Recognition of a DUF4844 domain-containing protein by a designed minibinder

The starting design was an 89-residue minibinder that laid its N-terminal loop and its first and fourth helices against a largely helical surface of the target, a DUF4844 domain-containing protein from Flavobacteriaceae. All structures and effects on binding described here were predicted by computer, not measured in a laboratory.

Target sequence, possibly one domain of the full protein: MKKCDLFFTEKINQIALDFKEVALSNNPTDKKYQEKIAVGLARFSEIYLETDSEDLDRICSYIEEIMDIVALESSDGQLSSFRYGFEPK

Starting binder sequence: NSPYFPPSLPGLFALLFANLARRTGKEFEGEFIFDPNAPSPFKGMNPEAREQMLEVLREIGISEEAAERVTSPEQVREFAREIRRRLAQ

In silico complex, binder last:
Amino acid sequence: MKKCDLFFTEKINQIALDFKEVALSNNPTDKKYQEKIAVGLARFSEIYLETDSEDLDRICSYIEEIMDIVALESSDGQLSSFRYGFEPK
Amino acid sequence: NSPYFPPSLPGLFALLFANLARRTGKEFEGEFIFDPNAPSPFKGMNPEAREQMLEVLREIGISEEAAERVTSPEQVREFAREIRRRLAQ
Repeated sequence: MKKCDLFFTEKINQIALDFKEVALSNNPTDKKYQEKIAVGLARFSEIYLETDSEDLDRICSYIEEIMDIVALESSDGQLSSFRYGFEPK
Repeated sequence: NSPYFPPSLPGLFALLFANLARRTGKEFEGEFIFDPNAPSPFKGMNPEAREQMLEVLREIGISEEAAERVTSPEQVREFAREIRRRLAQ
């Protein structure tokens, strides 16, 4: 178990909590969910040097799972940008 | 597929629950408190939240037993899809 696993778990769970906040708001929109994705992804920038491609894939996959629970179909391209932002296109 | 740093099961179920409340126009009161020793998040919910959820599930024809069987992140997503299918009928 890598020492950063607790950090990853914490930040993924925060995205789920942020999604819960949107779901309980007066007007849940795709844009509001997508804003929470942006905030959540930014938290991983602190440890980019400690993440490998498998970690990036897992982060994106878990966010897609959270999106599926609320039927959000698109991240507005943010997951693709996050996944490939460390690597040449 | 990998369980590496996955989102917490109670957190995902709470998101499911919040989204259900929004889609059905119900206000779900109380804190989402889960007994970590319960066999599933549904059985570990506080009684008030569980009864509110059961009321909605009965209206859309989903059994209490189906909710009780949700014990993994994949099953949370499957349950969310079943709820959406029933709400579309």

The binder's loop, from Tyr4 to Ser8, ran across target residues including Thr9, Asn13, Arg58 and Tyr62. The first helix set binder Leu15 among target Phe19, Lys20, Ile69 and Val70, then continued toward target Ala23 and Pro28. The fourth helix brought binder Val76 and Ala80 against target Ile69, while binder Arg77, Arg81 and Arg84 faced an acidic patch formed by target Glu65 and Asp68. Each variant was made from the working design, meaning the best design up to that point, and was compared with it.

After Pro6→Leu in the binder's loop, predicted affinity for the target was greatly reduced. Proline had rested against target Tyr62, and leucine did the same, so the contacts did not explain the loss. Proline restricts the backbone, and it may have held the loop in a shape suited to this surface. The change was discarded.

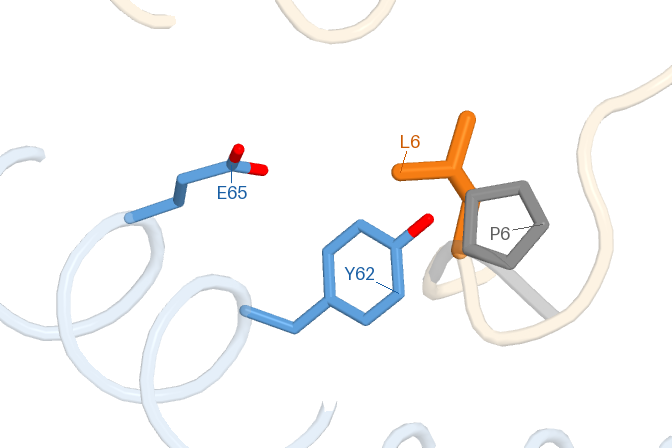
Binder Pro6→Leu is shown with the old side chain in gray, the new one in orange, and target Tyr62 and Glu65 in blue. Only one of the repeated predictions is pictured each time, with dashes for its possible hydrogen bonds; some don't hold up in repeat predictions, and the text doesn't count them.

Relative to the working design, Gly11→Ile in the binder's first helix made the predicted interaction stronger. Glycine had made no lasting contact with the target, whereas isoleucine lay against target Asn13 and Leu17, and binder Phe5 gained a backbone hydrogen bond to target Thr9. The branched hydrocarbon probably covered surface that glycine had left open, and replacing so flexible a residue may also have steadied the helix. Ile11 was carried forward in the working design.

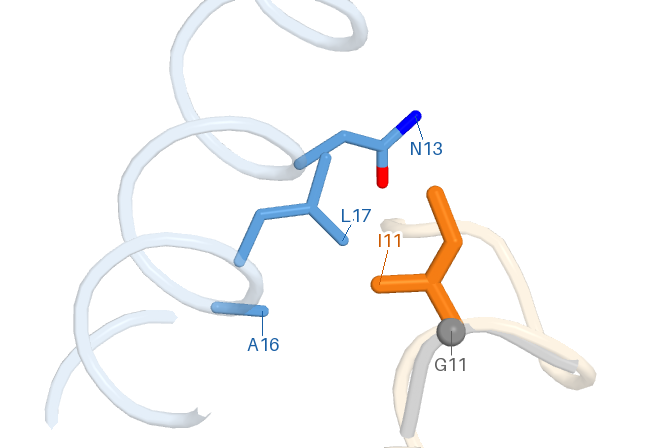
Binder Gly11→Ile is shown beside target Asn13, Ala16 and Leu17.

Pro3→Ser, near the binder's N-terminus, amounted to a neutral change for predicted binding. Proline had only grazed target Lys2, Asp5 and Arg58. Serine formed a hydrogen bond to target Asp55 and a backbone hydrogen bond to target Arg58. At the edge of an interface such bonds compete with water, which may be why they brought no clear benefit. Pro3 was retained.

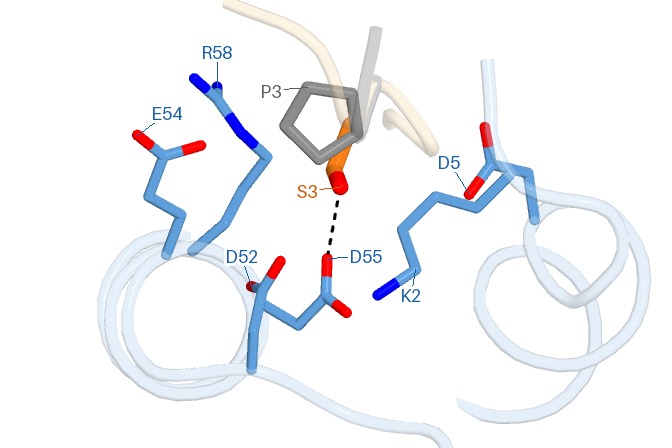
Binder Pro3→Ser is shown with target residues including Lys2, Asp5, Asp55 and Arg58.

Introducing Arg77→Thr in the binder's fourth helix left modelled binding essentially intact. Arginine had formed salt bridges with target Glu65 and Asp68, while threonine simply leaned against that aspartate. Elsewhere, binder Leu12 picked up a contact with target Ile66. The bridges appeared dispensable, perhaps because neighboring arginines still complemented the acidic patch. With no clear gain, the working design kept Arg77.

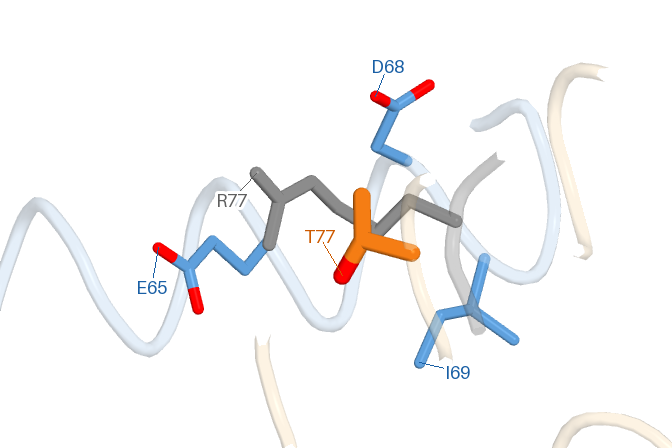
Binder Arg77→Thr is shown near target Glu65, Asp68 and Ile69.

The swap Phe5→Val in the binder's loop gave a weaker predicted binder. Phenylalanine had nestled among target Asp5, Phe8, Thr9, Arg58, Ile59 and Tyr62. Valine reached only Thr9 and Tyr62 of that group and lacked the backbone hydrogen bond to target Thr9. Binder Ile11 gained a contact with target Ala16, but this apparently could not replace the broad surface of the ring, and the change was set aside.

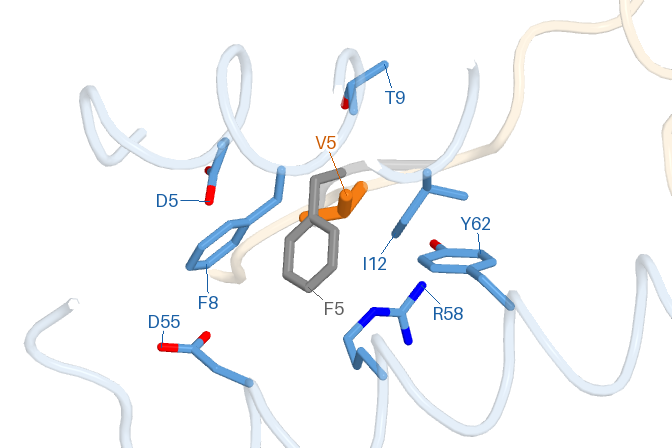
Binder Phe5→Val is shown among target residues including Phe8, Thr9, Arg58 and Tyr62.

Computationally, the binder carrying Leu12→Phe in its first helix bound less favorably than the working design. Leucine had touched target Ile69, and phenylalanine kept that contact while reaching target Ala16 and Ile66. The contacts alone therefore gave no reason for the decline. One possibility was that the rigid ring crowded a space that leucine fitted comfortably. Leu12 stayed.

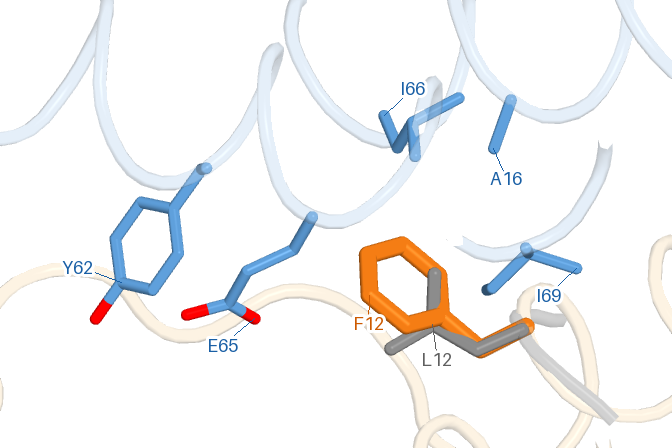
Binder Leu12→Phe is shown with target residues including Ala16, Ile66 and Ile69.

Predicted affinity was about the same after Ser8→Thr in the binder's loop. Threonine preserved the backbone hydrogen bond to target Asn13 and added a side-chain hydrogen bond to the same residue. Either small hydroxyl-bearing residue seemed able to present the backbone suitably, with the extra bond worth little. The change was not adopted.

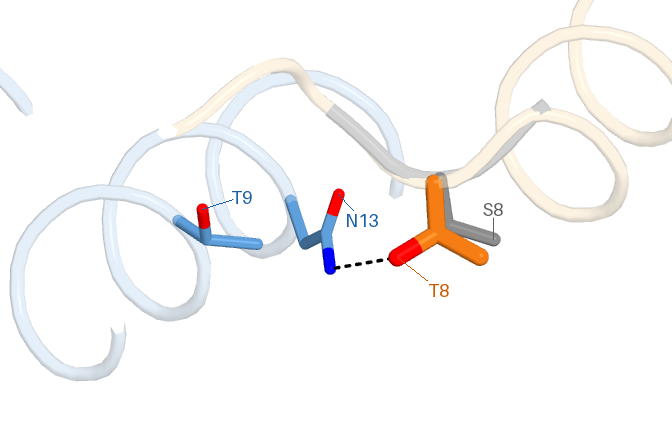
Binder Ser8→Thr is shown next to target Thr9 and Asn13.

Compared with the working design, Phe5→Ile in the binder's loop weakened the modelled interaction. Isoleucine still met target Asp5 and Thr9, but it lost target Phe8, Arg58, Ile59 and Tyr62, along with the backbone hydrogen bond. Binder Ile11 again reached target Ala16. Since isoleucine is strongly hydrophobic, the result suggested that this site depended on shape and reach as well as on nonpolar character. Phe5 was kept.

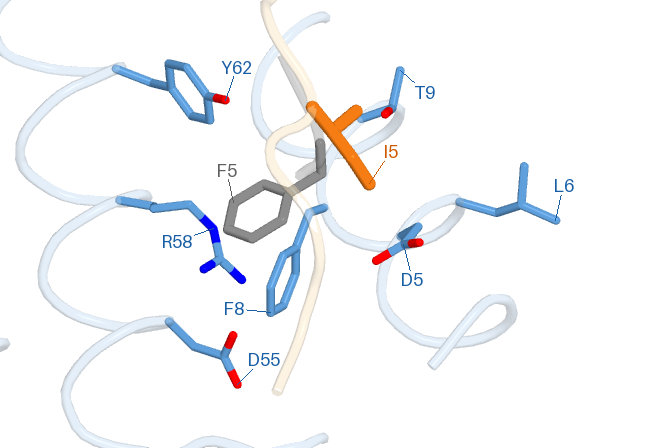
Binder Phe5→Ile is shown among target residues including Asp5, Phe8, Thr9 and Tyr62.

Ala80→Tyr in the binder's fourth helix was a large downgrade to predicted binding. Alanine had sat directly against target Ile69. Tyrosine touched both that residue and target Asp68, and binder Phe5 gained a contact with target Ile12, but binder Val76 lost its hold on target Ile69. The bulky ring probably kept the helix from settling closely on the target. The variant was dropped.

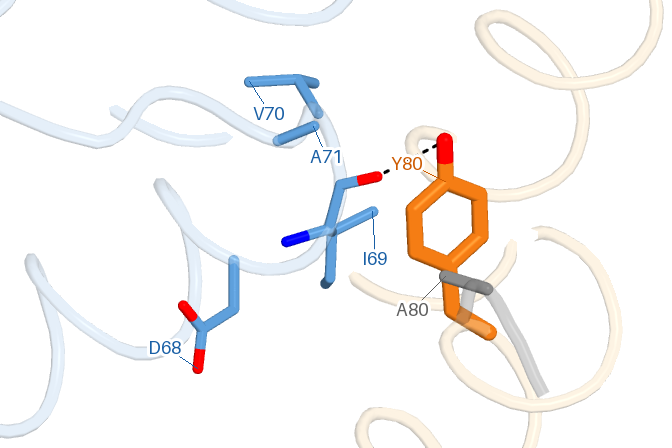
Binder Ala80→Tyr is shown beside target Asp68, Ile69, Val70 and Ala71.

Introducing Arg81→His in the same binder helix left computed binding much as it had been. The salt bridge from arginine to target Asp68 gave way to a hydrogen bond and close contact between histidine and that aspartate. A polar partner seemed sufficient here, possibly because binder Arg77 and Arg84 already supplied positive charge. The working design retained Arg81.

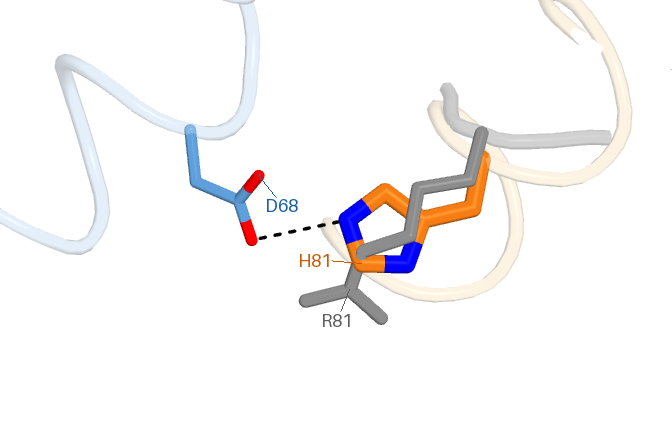
Binder Arg81→His is shown with target Asp68.

The swap Pro3→Ala in the binder's loop produced a binder predicted to be about equally good. In place of proline's glancing contacts, alanine made a backbone hydrogen bond to target Arg58, as serine had done. The similar results for all three residues implied that this peripheral position contributed little to recognition. Proline remained in place.

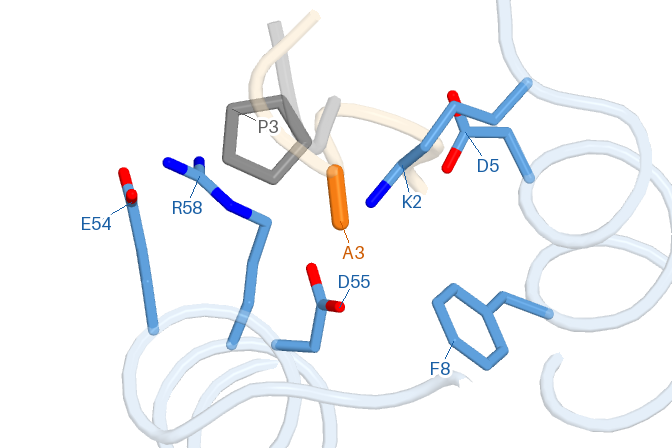
Binder Pro3→Ala is shown near target residues including Lys2, Asp5, Asp55 and Arg58.

In the calculations, the binder carrying Pro6→His in its loop bound less well than the working design. Histidine maintained contact with target Tyr62 and added a hydrogen bond to target Glu65. That bond may have made the loss milder than with leucine, but both replacements fell short despite still touching the tyrosine, which pointed again to proline's ring and its restraint of the backbone. Pro6 was kept.

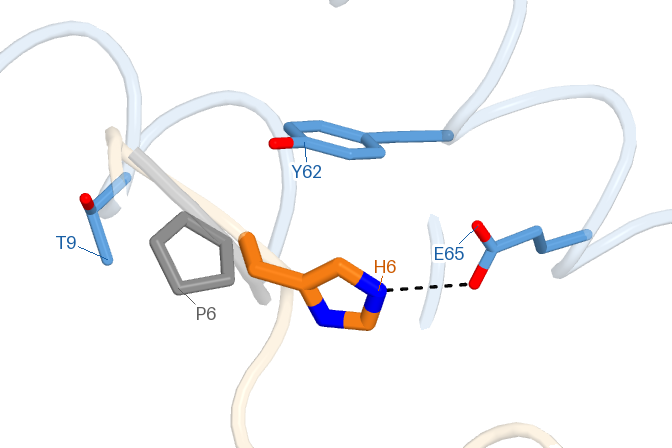
Binder Pro6→His is shown with target Thr9, Tyr62 and Glu65.

Expected affinity fell after Ala18→Glu in the binder's first helix. Alanine had touched target Leu24. Glutamate lay against both that leucine and target Lys20, but formed no salt bridge with the lysine. A carboxylate partly shielded from water by nonpolar surface, without a compensating bond, was a plausible source of the penalty. The change was rejected.

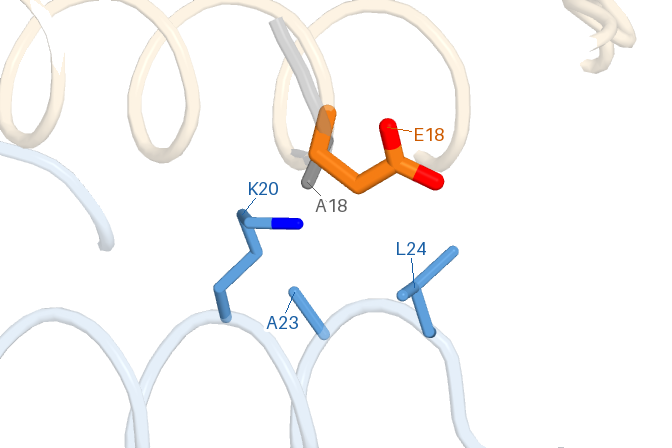
Binder Ala18→Glu is shown beside target Lys20, Ala23 and Leu24.

Relative to the working design, Leu15→Gln in the binder's first helix made the predicted interaction far weaker. Leucine had occupied a largely hydrophobic patch formed by target Phe19, Lys20, Ile69 and Val70. The variant could not be placed reliably on the target, so its contacts were unknown. Glutamine is close to leucine in size, which made its polar amide the likely problem. Leu15 was retained.

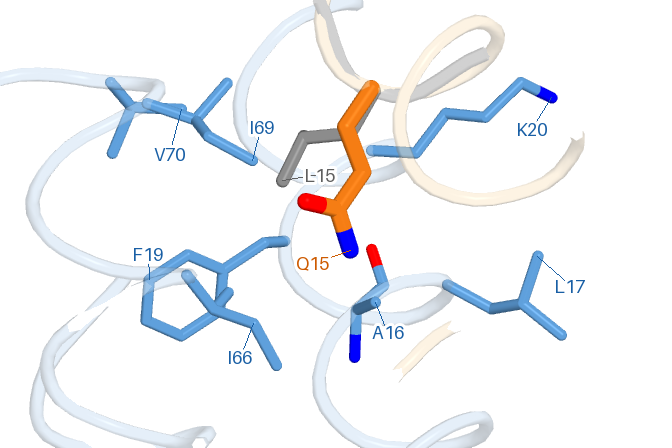
Binder Leu15→Gln is laid onto the earlier design's pose, among target residues including Phe19, Lys20, Ile69 and Val70.

Ala80→Ile in the binder's fourth helix counted as a severe downgrade to modelled binding. Isoleucine still met target Ile69, and new contacts joined binder Leu16 to that residue and binder Arg84 to target Asp68. However, binder Val76 parted from target Ile69, binder Arg81 lost its salt bridge to target Asp68, and binder Arg22 left target Ala23. Tyrosine had cost the same Val76 contact, suggesting that the helix needed a small residue here to seat properly. Ala80 stayed.

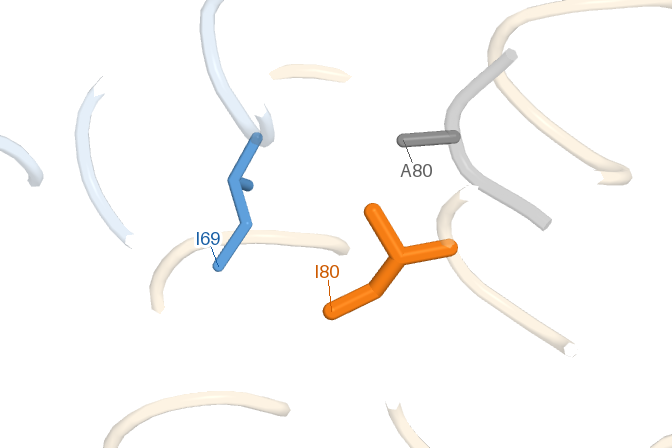
Binder Ala80→Ile is shown next to target Ile69.

Introducing Phe5→Ala in the binder's loop lowered predicted binding. The remaining methyl group only brushed target Thr9 and Tyr62, leaving the ring's other contacts unmade. Binder Tyr4 gained contacts with target Asp5 and Phe8, and binder Pro7 with target Ile66, as though the loop had adjusted around the vacancy. Any such compensation was incomplete, and the change was not taken up.

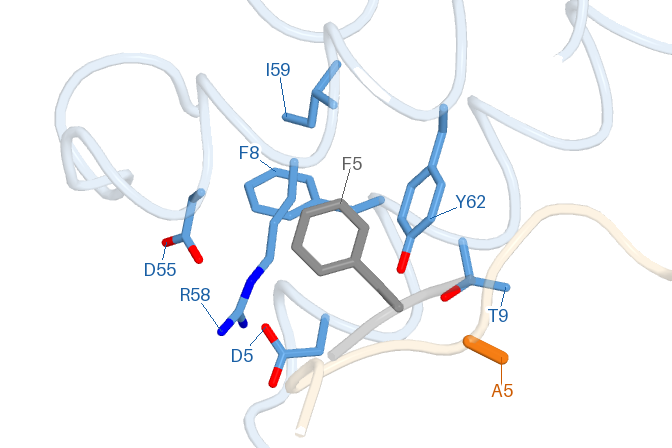
Binder Phe5→Ala is shown among target residues including Phe8, Thr9, Ile59 and Tyr62.

The swap Phe5→Leu at the same binder position yielded a design expected to bind more weakly. Despite its greater size, leucine did no more than alanine, skimming target Thr9 and Tyr62. None of the aliphatic replacements had reproduced the contacts of phenylalanine, so the site appeared to prefer a large, flat aromatic ring. The working design was unchanged.

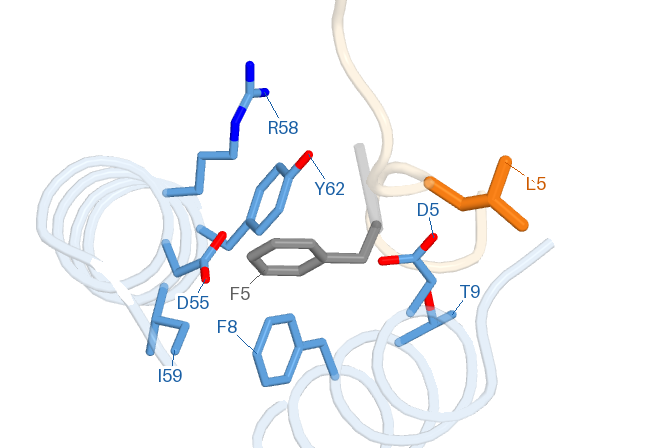
Binder Phe5→Leu is shown with target residues including Phe8, Thr9, Arg58 and Tyr62.

Computationally, the binder carrying Arg22→Gln in its first helix bound more favorably than the working design. Both side chains lay against target Ala23 and Pro28, so no new contact at this position accounted for the gain. A shorter, uncharged side chain may have suited these nonpolar neighbors better than an arginine that had no salt bridge to the target. Gln22 was carried forward.

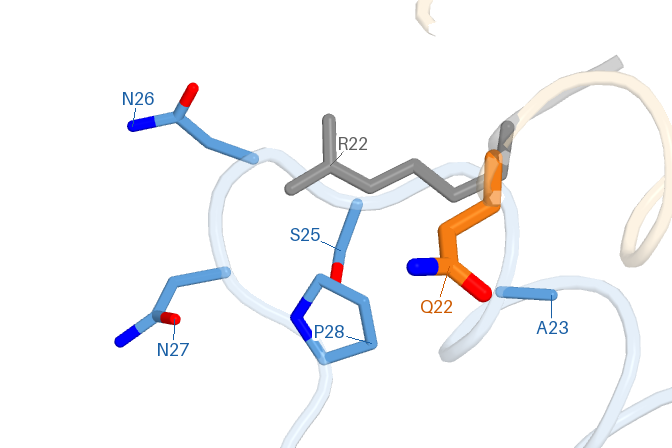
Binder Arg22→Gln is shown near target Ala23, Ser25, Asn26, Asn27 and Pro28.

The best design overall carried Gly11→Ile/Arg22→Gln. It was predicted to bind far better than the starting design, and its interface was modelled with confidence. The original arrangement of loop and helices persisted, and the added contacts included a hydrogen bond from binder Arg23 to the backbone of target Val70.

Final binder sequence: NSPYFPPSLPILFALLFANLAQRTGKEFEGEFIFDPNAPSPFKGMNPEAREQMLEVLREIGISEEAAERVTSPEQVREFAREIRRRLAQ

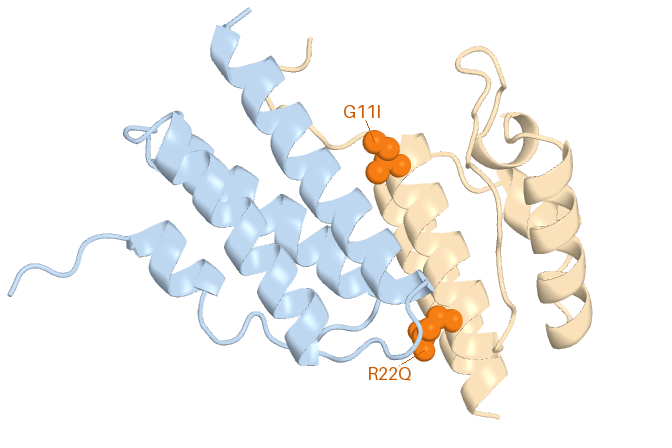
The whole final complex is shown with the target in pale blue, the binder in pale orange, and the side chains changed by Gly11→Ile/Arg22→Gln as orange spheres.

For this target, the predictions favored a binder built around closely fitted nonpolar contacts. In the loop, that meant an aromatic ring at binder position 5, among target Phe8, Thr9, Arg58, Ile59 and Tyr62, followed by proline at position 6. Along the binder's first helix, it meant isoleucine at 11 to cover target Asn13 and Leu17, leucines at 12 and 15 against the patch around target Ile69, alanine at 18, and neutral glutamine in preference to arginine at 22. In the fourth helix, it meant a small alanine at 80, with basic or polar neighbors facing target Asp68. Binder positions 3, 8, 77 and 81 tolerated the individual changes tried, and added hydrogen bonds there brought no clear advantage. The predictions argued against an aliphatic residue at binder position 5, a bulky ring at 12 and a negative charge at 18, against giving up proline at 6, especially for leucine, and strongly against a polar side chain at 15 or extra bulk at 80.